The target is a histidine kinase from the Bacteroidota/Chlorobiota group, possibly a single domain of it: MTEFEEFETEDDLHEAVSSVYHDLNNPLSIIAGNAQFLLELSQEKDLDEQFASSAQDIQEASQRMSESLQRLTRLKDHLEDQQ

The starting binder is a nanobody, numbered sequentially along its chain: QVQLVESGGGLVQPGGRLRLSCAASGFNFRGAIMQWYRQSPGTERELVAAIAPLAGLTDYGDSVKGRFTISRDNAKTTVYLEMNSLKPEDTATYYCSALTLGVDYWGRGTQVTVSS

Computed backbone of the complex, before any changes:
């Protein structure tokens, strides 16, 4: 067996999807939180608009990724309910 | 369920020191902005200190800068506030707060009283 095994049960698939979800959501939370922190600092310190604009762009990209992950979570939950 | 539990408050003399702790559970602590706020009777709640996720960037209210230090232990999911050179004006209820993905969570607060 290599590093990747075939999924043998529905429970194995759910565990794998959950693991990938957490692997993505954890770094996303760190990115989103730091972007929010930088945005607030740039406004508090009256920094050049470019700093605030860059932090806001990162925050908006993070929000779009978060919404995509939420859709994946809802799909997973929906599939579980139909069983 | 999210829980933020503050501890370490108490009565201390001016010039004294205290260390507050906030034990956190039920959310992605590493990805949260952690904050300390305080409020005295008859005043609005004010930011004391904030610390960014994982990276440890910090910000402080002007009245505490240079005297207070915020820190976090990601393995213990705990945030700290080291308070030095305490003044009677620091007397307040201190609240731990977490901001993650746009949602605010709050603890119940711990009382700090600085009195001669």
């Amino acid at each position: 067996m290599t590093e990747f095994e075939e999924f043998e049960t529905e429970d194995d698939l759910h565990e794998a999807v959950s693991s990938v979800y957490h692997d993505l959501n954890n770094p996303l939370s760190i990115i989103a939180g730091n972007a929010q922190f930088l945005l607030e600092l740039s406004q508090e310190k009256d920094l050049d608009e470019q700093f605030a604009s860059s932090a806001q762009d990162i925050q908006e990209a993070s929000q779009r990724m978060s919404e995509s992950l939420q859709r994946l979570t809802r799909l997973k939950d929906h599939l579980e309910d139909q069983q | 369920q999210v829980q933020l539990v503050e501890s370490g408050g108490g009565l201390v003399q001016p010039g004294g020191r205290l260390r507050l702790s906030c034990a956190a559970s039920g959310f992605n602590f590493r990805g949260a902005i952690m904050q300390w706020y305080r409020q005295s009777p008859g005043t609005e709640r004010e930011l004391v200190a904030a610390i960014a996720p994982l990276a440890g960037l910090t910000d402080y209210g002007d009245s505490v800068k240079g005297r207070f230090t915020i820190s976090r232990d990601n393995a213990k999911t705990t945030v700290y506030l080291e308070m030095n050179s305490l003044k009677p004006e620091d007397t307040a209820t201190y609240y731990c707060s977490a901001l993650t993905l746009g949602v605010d969570y709050w603890g119940r607060g711990t009382q700090v009283t600085v009195s001669s």

All structures and binding effects here come from computation rather than measurement.

What happens when G31T and P53T are made together? The binder's Gly31, in CDR1, grazes the target's Ser29, Ile30 and Gly33, while Pro53, in CDR2, rests on target Ile30, Gly33 and Asn34, its backbone hydrogen-bonding to Asn34. Predicted affinity falls sharply, and the starting sequence remains the working design. No reliable pose emerges. Threonine could crowd the glycine's space or loosen the turn that proline holds, but the effects cannot be separated.

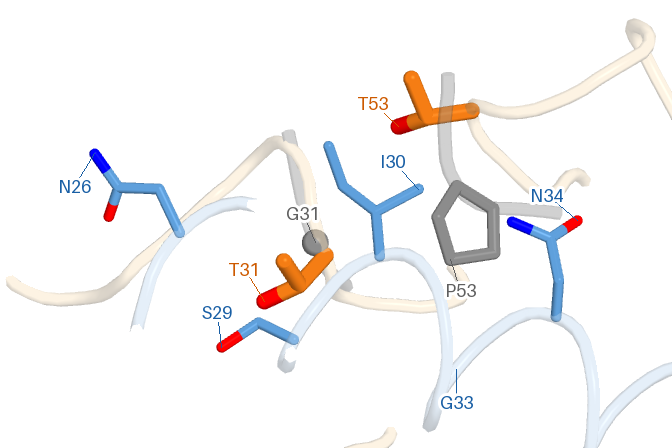
G31T and P53T, overlaid on the earlier pose near target Ser29, Ile30, Gly33 and Asn34, with old side chains gray, new ones orange and target residues blue. Dashes in these pictures mark polar contacts in a single prediction; the text goes by what most predictions agree on, which may be fewer bonds.

How do N28L and L54S fare? In CDR1, Asn28 hydrogen-bonds to target Ser29, and in CDR2, Leu54 lies against target Ile30. The pair is predicted to stabilize the complex and becomes the working design. The binder's Leu28 packs against target Asn25, Asn26 and Ser29, while Ser54 hydrogen-bonds to Asn34 through backbone and side chain. The binder's Arg30 takes over from Pro53 against target Ile30. Broader packing, the new hydrogen bonds or both may account for the gain.

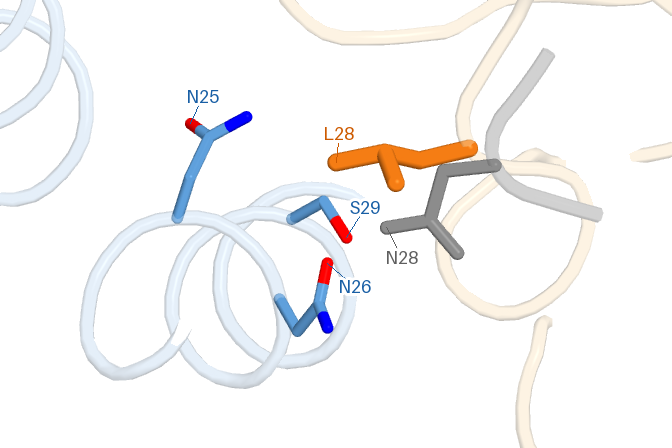
N28L beside target Asn25, Asn26 and Ser29.

What does L101F do in CDR3, where Leu101 only brushes target Asn25, Ser29 and Ala32? Predicted affinity rises, and the edit is kept. Phe101 settles against the target's Asn25, Leu28, Ser29 and Ala32. Its broad, flat ring probably covers helix surface that leucine can hardly reach.

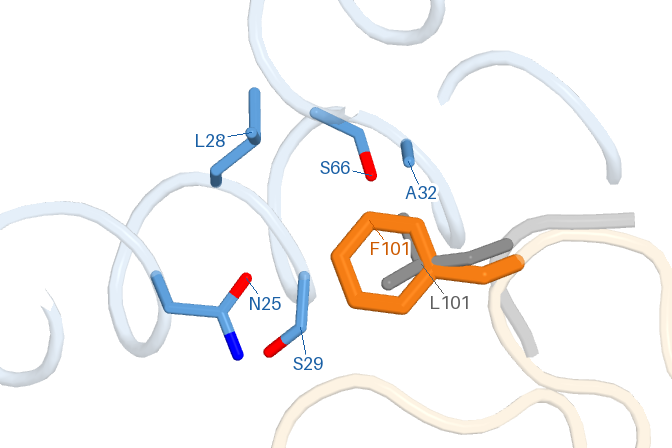
L101F with target Asn25, Leu28, Ser29, Ala32 and Ser66.

Does I33L matter, given that the binder's Ile33, in CDR1, contacts target Gly33, Gln36 and Phe37? It scores level with the working design and is not adopted. Leu33 holds Gln36 and Phe37 but leaves Gly33. Elsewhere, binder Gln35 gains a hydrogen bond to target Glu40 and binder Asp59 reaches Phe37, while binder Leu57 loses target Leu38. These gains and losses may cancel.

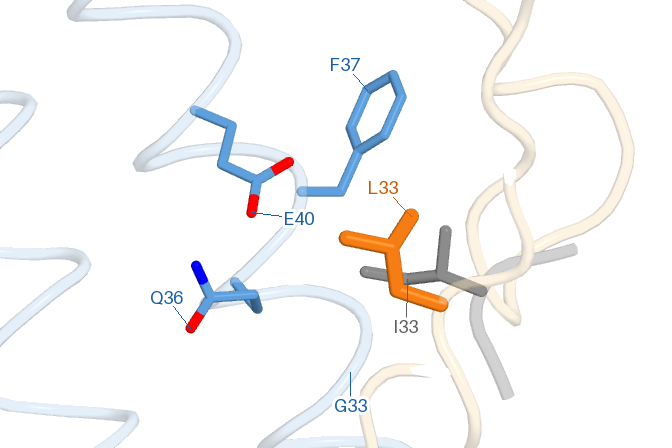
I33L with target Gly33, Gln36, Phe37 and Glu40.

What about L99N, at a CDR3 leucine that lightly touches target Gln36 and Glu40? Predicted affinity holds steady, and the edit is set aside. Asn99 finds no lasting contact, and one hydrogen bond from binder Ser54 to target Asn34 disappears. The leucine seems to contribute little here.

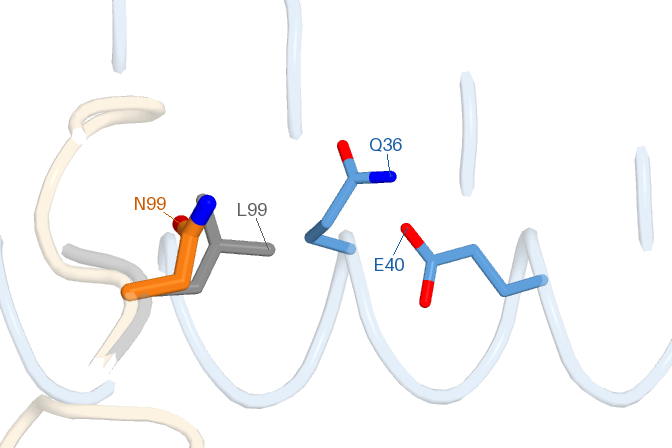
L99N near target Gln36 and Glu40.

How does the complex respond to S54F with L99R? Binder Ser54 hydrogen-bonds to target Asn34, and Leu99 skims Gln36 and Glu40. The variant scores below the working design and is dropped. Phe54 trades the hydrogen bonds for packing on target Ile30, Arg99 forms a salt bridge with Glu40, and binder Leu28 and Leu57 lose target Asn26 and Leu38, respectively. Losing the bonds to Asn34 may outweigh the salt bridge, though this round isolates neither edit.

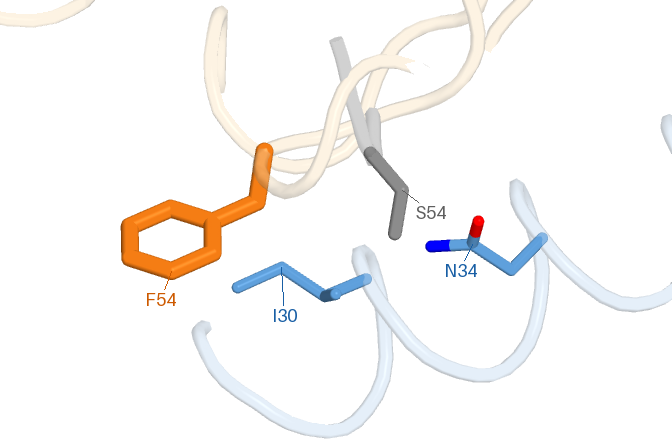
S54F beside target Ile30 and Asn34.

What follows from G31H alone, at the binder glycine that skirts target Ser29, Ile30 and Gly33? It is predicted to destabilize the complex severely and is discarded. The model yields no trustworthy pose. Since both variants with a side chain here behave this way, the loop probably needs glycine's small size or backbone freedom.

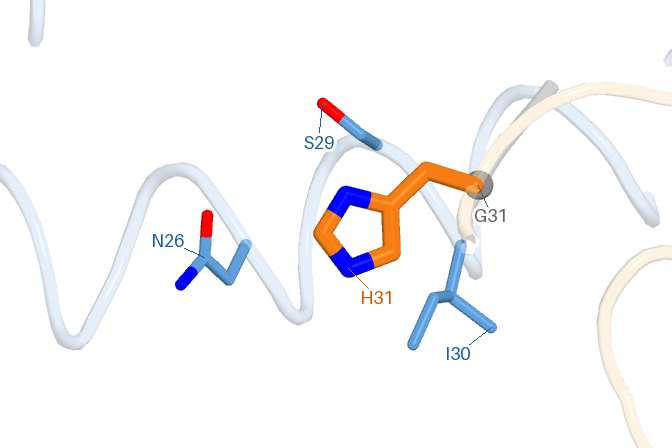
G31H near target Asn26, Ser29 and Ile30.

Does D104E change anything, when Asp104 in CDR3 has no persistent target contact? Predicted affinity is essentially unmoved, so Asp104 stays. Glu104 also remains out of touch, and lengthening the side chain while keeping its charge apparently offers the target nothing new.

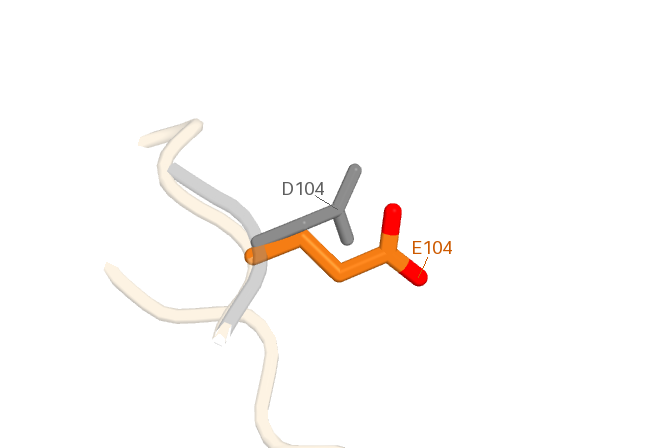
D104E, with no target residue close enough to draw.

What if I33L and L99N are combined? Binder Ile33 sits on target Gly33, Gln36 and Phe37, with Leu99 at the fringe of Gln36 and Glu40. Together they score above the working design, and both are carried forward. Leu33 keeps Gln36 and Phe37, and Asn99 now packs against Gln36. Binder Gln35 bonds to Glu40 and Asp59 meets Phe37, although binder Arg30 and Leu57 lose target Ile30 and Leu38, and Asp104 nears the like-charged Glu40. Each edit is neutral alone, so the gain seems to depend on their fitting around Gln36 together.

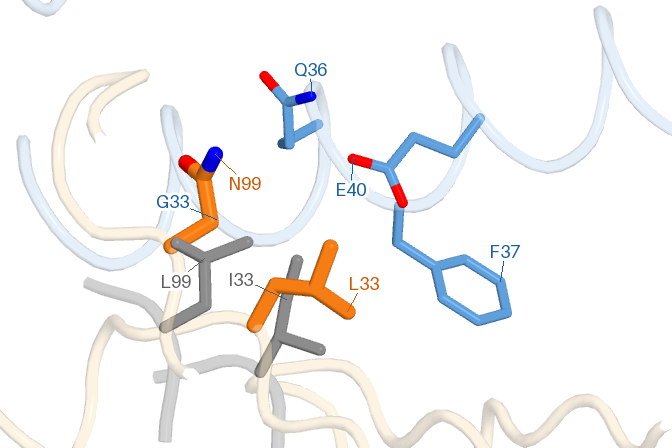
I33L and L99N with target Gly33, Gln36, Phe37 and Glu40.

What comes of V103R with D104E in CDR3? Val103 has no steady partner, and Asp104 lies near the target's acidic Glu40. The pair scores about even with the working design and is not retained. Neither new residue holds a target contact, though binder Arg30 regains target Ile30. The like-charge approach vanishes without benefit, suggesting that it costs little.

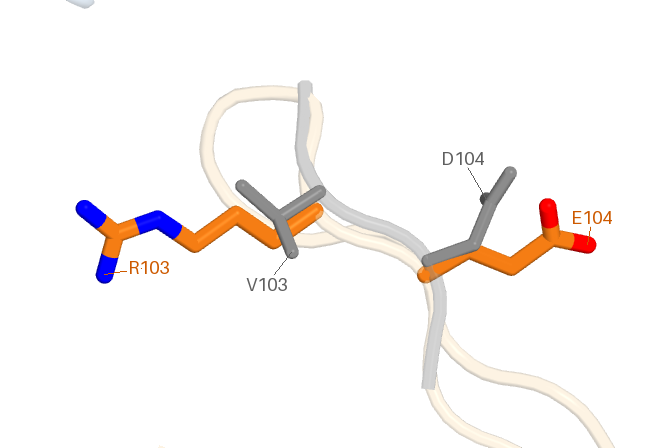
V103R and D104E, with no target residue within drawing range.

Where do L33V and F101L lead? Binder Leu33 touches target Gln36 and Phe37. Phe101 by now lies against the target's Asn25, Leu28, Ser29, Ala32, Ser62, Gln63 and Ser66, with a backbone hydrogen bond to Gln59. Predicted affinity falls steeply, and the working design stands. Leu101 retains only Ser29, and Val33 exchanges Gln36 for Gly33. The Gln35–Glu40, Asp59–Phe37 and Asn99–Gln36 links from binder to target also go, though Arg30 regains Ile30. Both smaller side chains plausibly leave gaps.

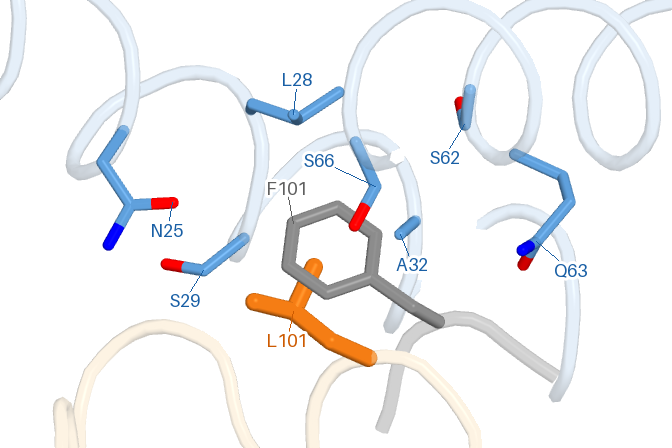
F101L with target Asn25, Leu28, Ser29, Ala32, Ser62, Gln63 and Ser66.

How about D59M with F101S? The binder's Asp59, in CDR2, contacts target Phe37 and Leu41 near the like-charged Glu44, while Phe101 spans the patch from Asn25 to Ala32 and from Gln59 to Ser66. This variant scores far below the working design and is left behind. Met59 packs on Phe37, Glu40, Leu41 and Glu44, but Ser101 holds nothing. Binder Leu28 loses Asn25 and Ser29, and Gln35 loses Glu40. The missing ring is the likelier cause, and it could mask any benefit from methionine.

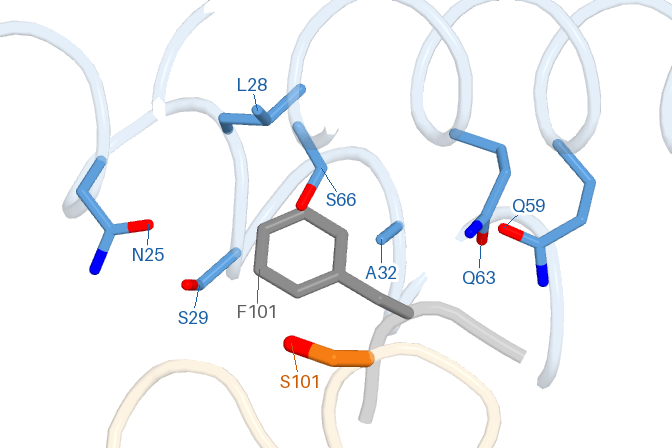
F101S with target Asn25, Leu28, Ser29, Ala32, Gln59, Gln63 and Ser66.

What is the effect of A52L and F101Y? Ala52, in CDR2, rests against target Phe37, and Phe101 occupies its broad helical patch. The edits are predicted to destabilize the complex greatly, and neither is kept. With no dependable pose, contacts cannot explain the result. Leucine might crowd Phe37, or tyrosine's hydroxyl might lack room or a partner.

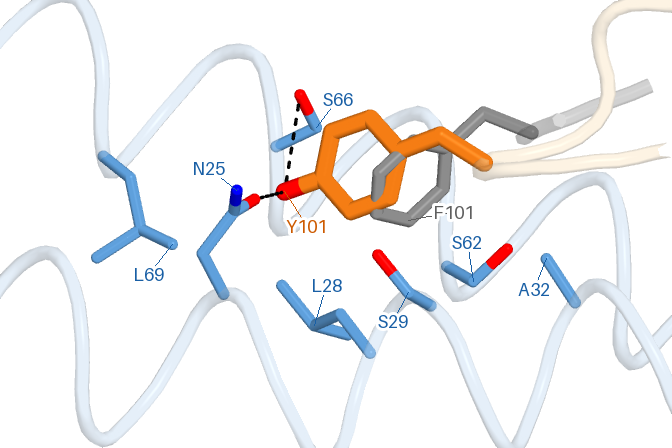
F101Y with target Asn25, Leu28, Ser29, Ala32, Ser62, Ser66 and Leu69.

What does V103R do by itself, at a binder valine with no regular target contact? Predicted affinity stays much the same, and Val103 remains. Arg103 finds no partner either, so this position probably lies outside the binding surface.

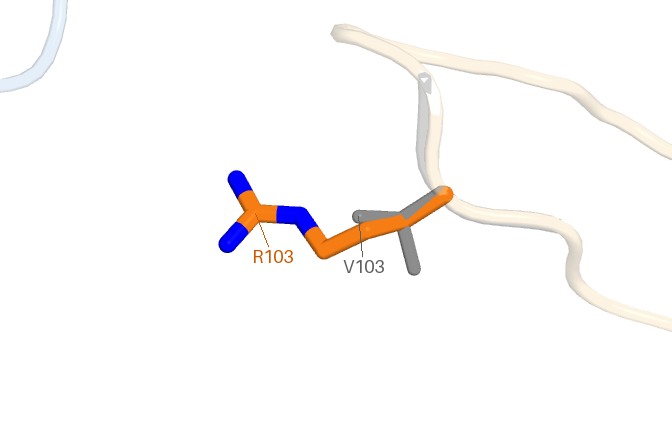
V103R, with no target residue near enough to show.

How does S54Y compare with the binder serine that hydrogen-bonds to target Asn34? Predicted affinity falls, so the working design keeps Ser54. Tyr54 makes no stable target contact. This single edit supports the idea that a small polar residue suits the site, since neither aromatic replacement preserves the bonds to Asn34.

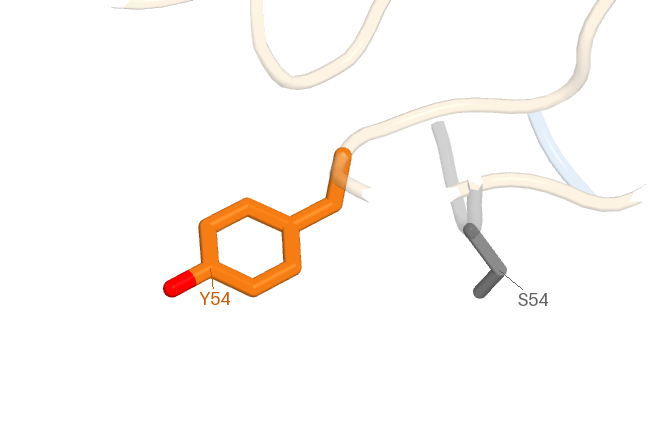
S54Y, with the old binder overlaid on the new pose and no target residue close enough to draw.

What results from L28N with L33V? The binder's Leu28 packs against target Asn25 and Ser29, and Leu33 against Gln36 and Phe37. The pair scores far below the working design and is dropped. Asn28 hydrogen-bonds to Asn26 and Ser29, while Val33 touches Gly33 and Phe37. As in the other valine variant, binder Gln35, Asp59 and Asn99 lose Glu40, Phe37 and Gln36, respectively. Valine may be too short to support that network, but lost packing at position 28 could also contribute.

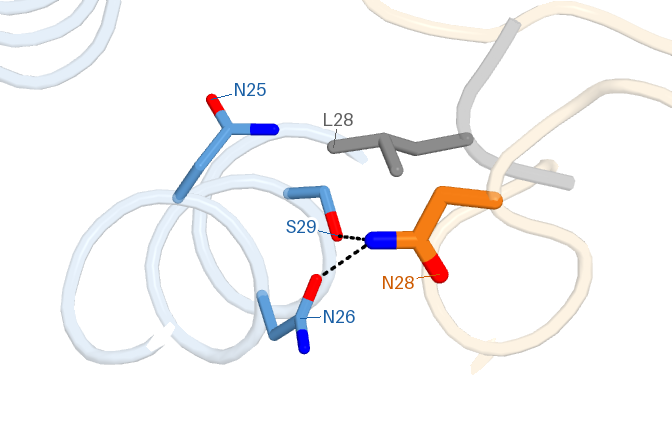
L28N beside target Asn25, Asn26 and Ser29.

What does G102R bring to CDR3, where Gly102 faintly contacts target Gln36 and Gln59? It is predicted to destabilize the complex and is not taken up. Arg102 packs against target Gln59 and Glu60 and forms a salt bridge with Glu60, so the contacts do not explain the decline. Glycine's flexibility may help position the neighboring Phe101.

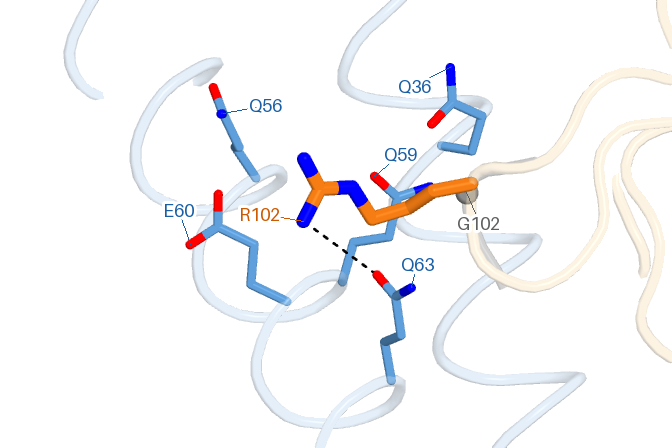
G102R with target Gln36, Gln56, Gln59, Glu60 and Gln63.

The best design overall comes from round nine and carries N28L, I33L, L54S, L99N and L101F. It scores far above the start, with a moderately confident predicted interface. Its sequence is: QVQLVESGGGLVQPGGRLRLSCAASGFLFRGALMQWYRQSPGTERELVAAIAPSAGLTDYGDSVKGRFTISRDNAKTTVYLEMNSLKPEDTATYYCSANTFGVDYWGRGTQVTVSS

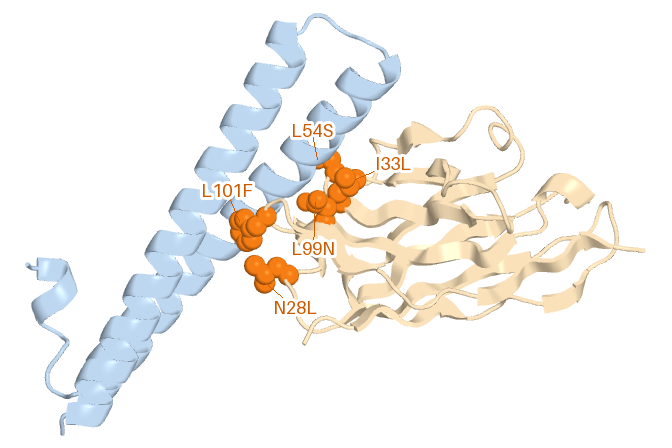
The whole final complex, with the target pale blue, the binder pale orange and side chains that differ from the start as orange spheres.

On this helical target, the predictions favor close packing supported by a few hydrogen bonds. The clearest preference is phenylalanine at binder position 101, covering the target's Asn25, Leu28, Ser29 and Ala32 and reaching Ser62, Gln63 and Ser66. Target Phe37 gathers binder Leu33, Ala50, Ala52, Leu57 and Asp59, a largely nonpolar group. Leu33 and Asn99 are favored as a pair around Gln36, accompanied by Gln35 bonding to Glu40. Target Asn34 suits a small polar serine at 54, beside Pro53. The best design also places leucine at 28 against Asn25 and Ser29, though that edit is never tested alone.

The predictions argue against replacing Gly31, putting arginine at 102 or placing aromatic rings at 54. With less certainty, because the edits come in pairs, they also discourage valine at 33, threonine at 53, leucine at 52, and leucine, serine or tyrosine at 101. The edits tried at 103 and 104 make little difference, and neither variant that adds a salt bridge improves predicted affinity.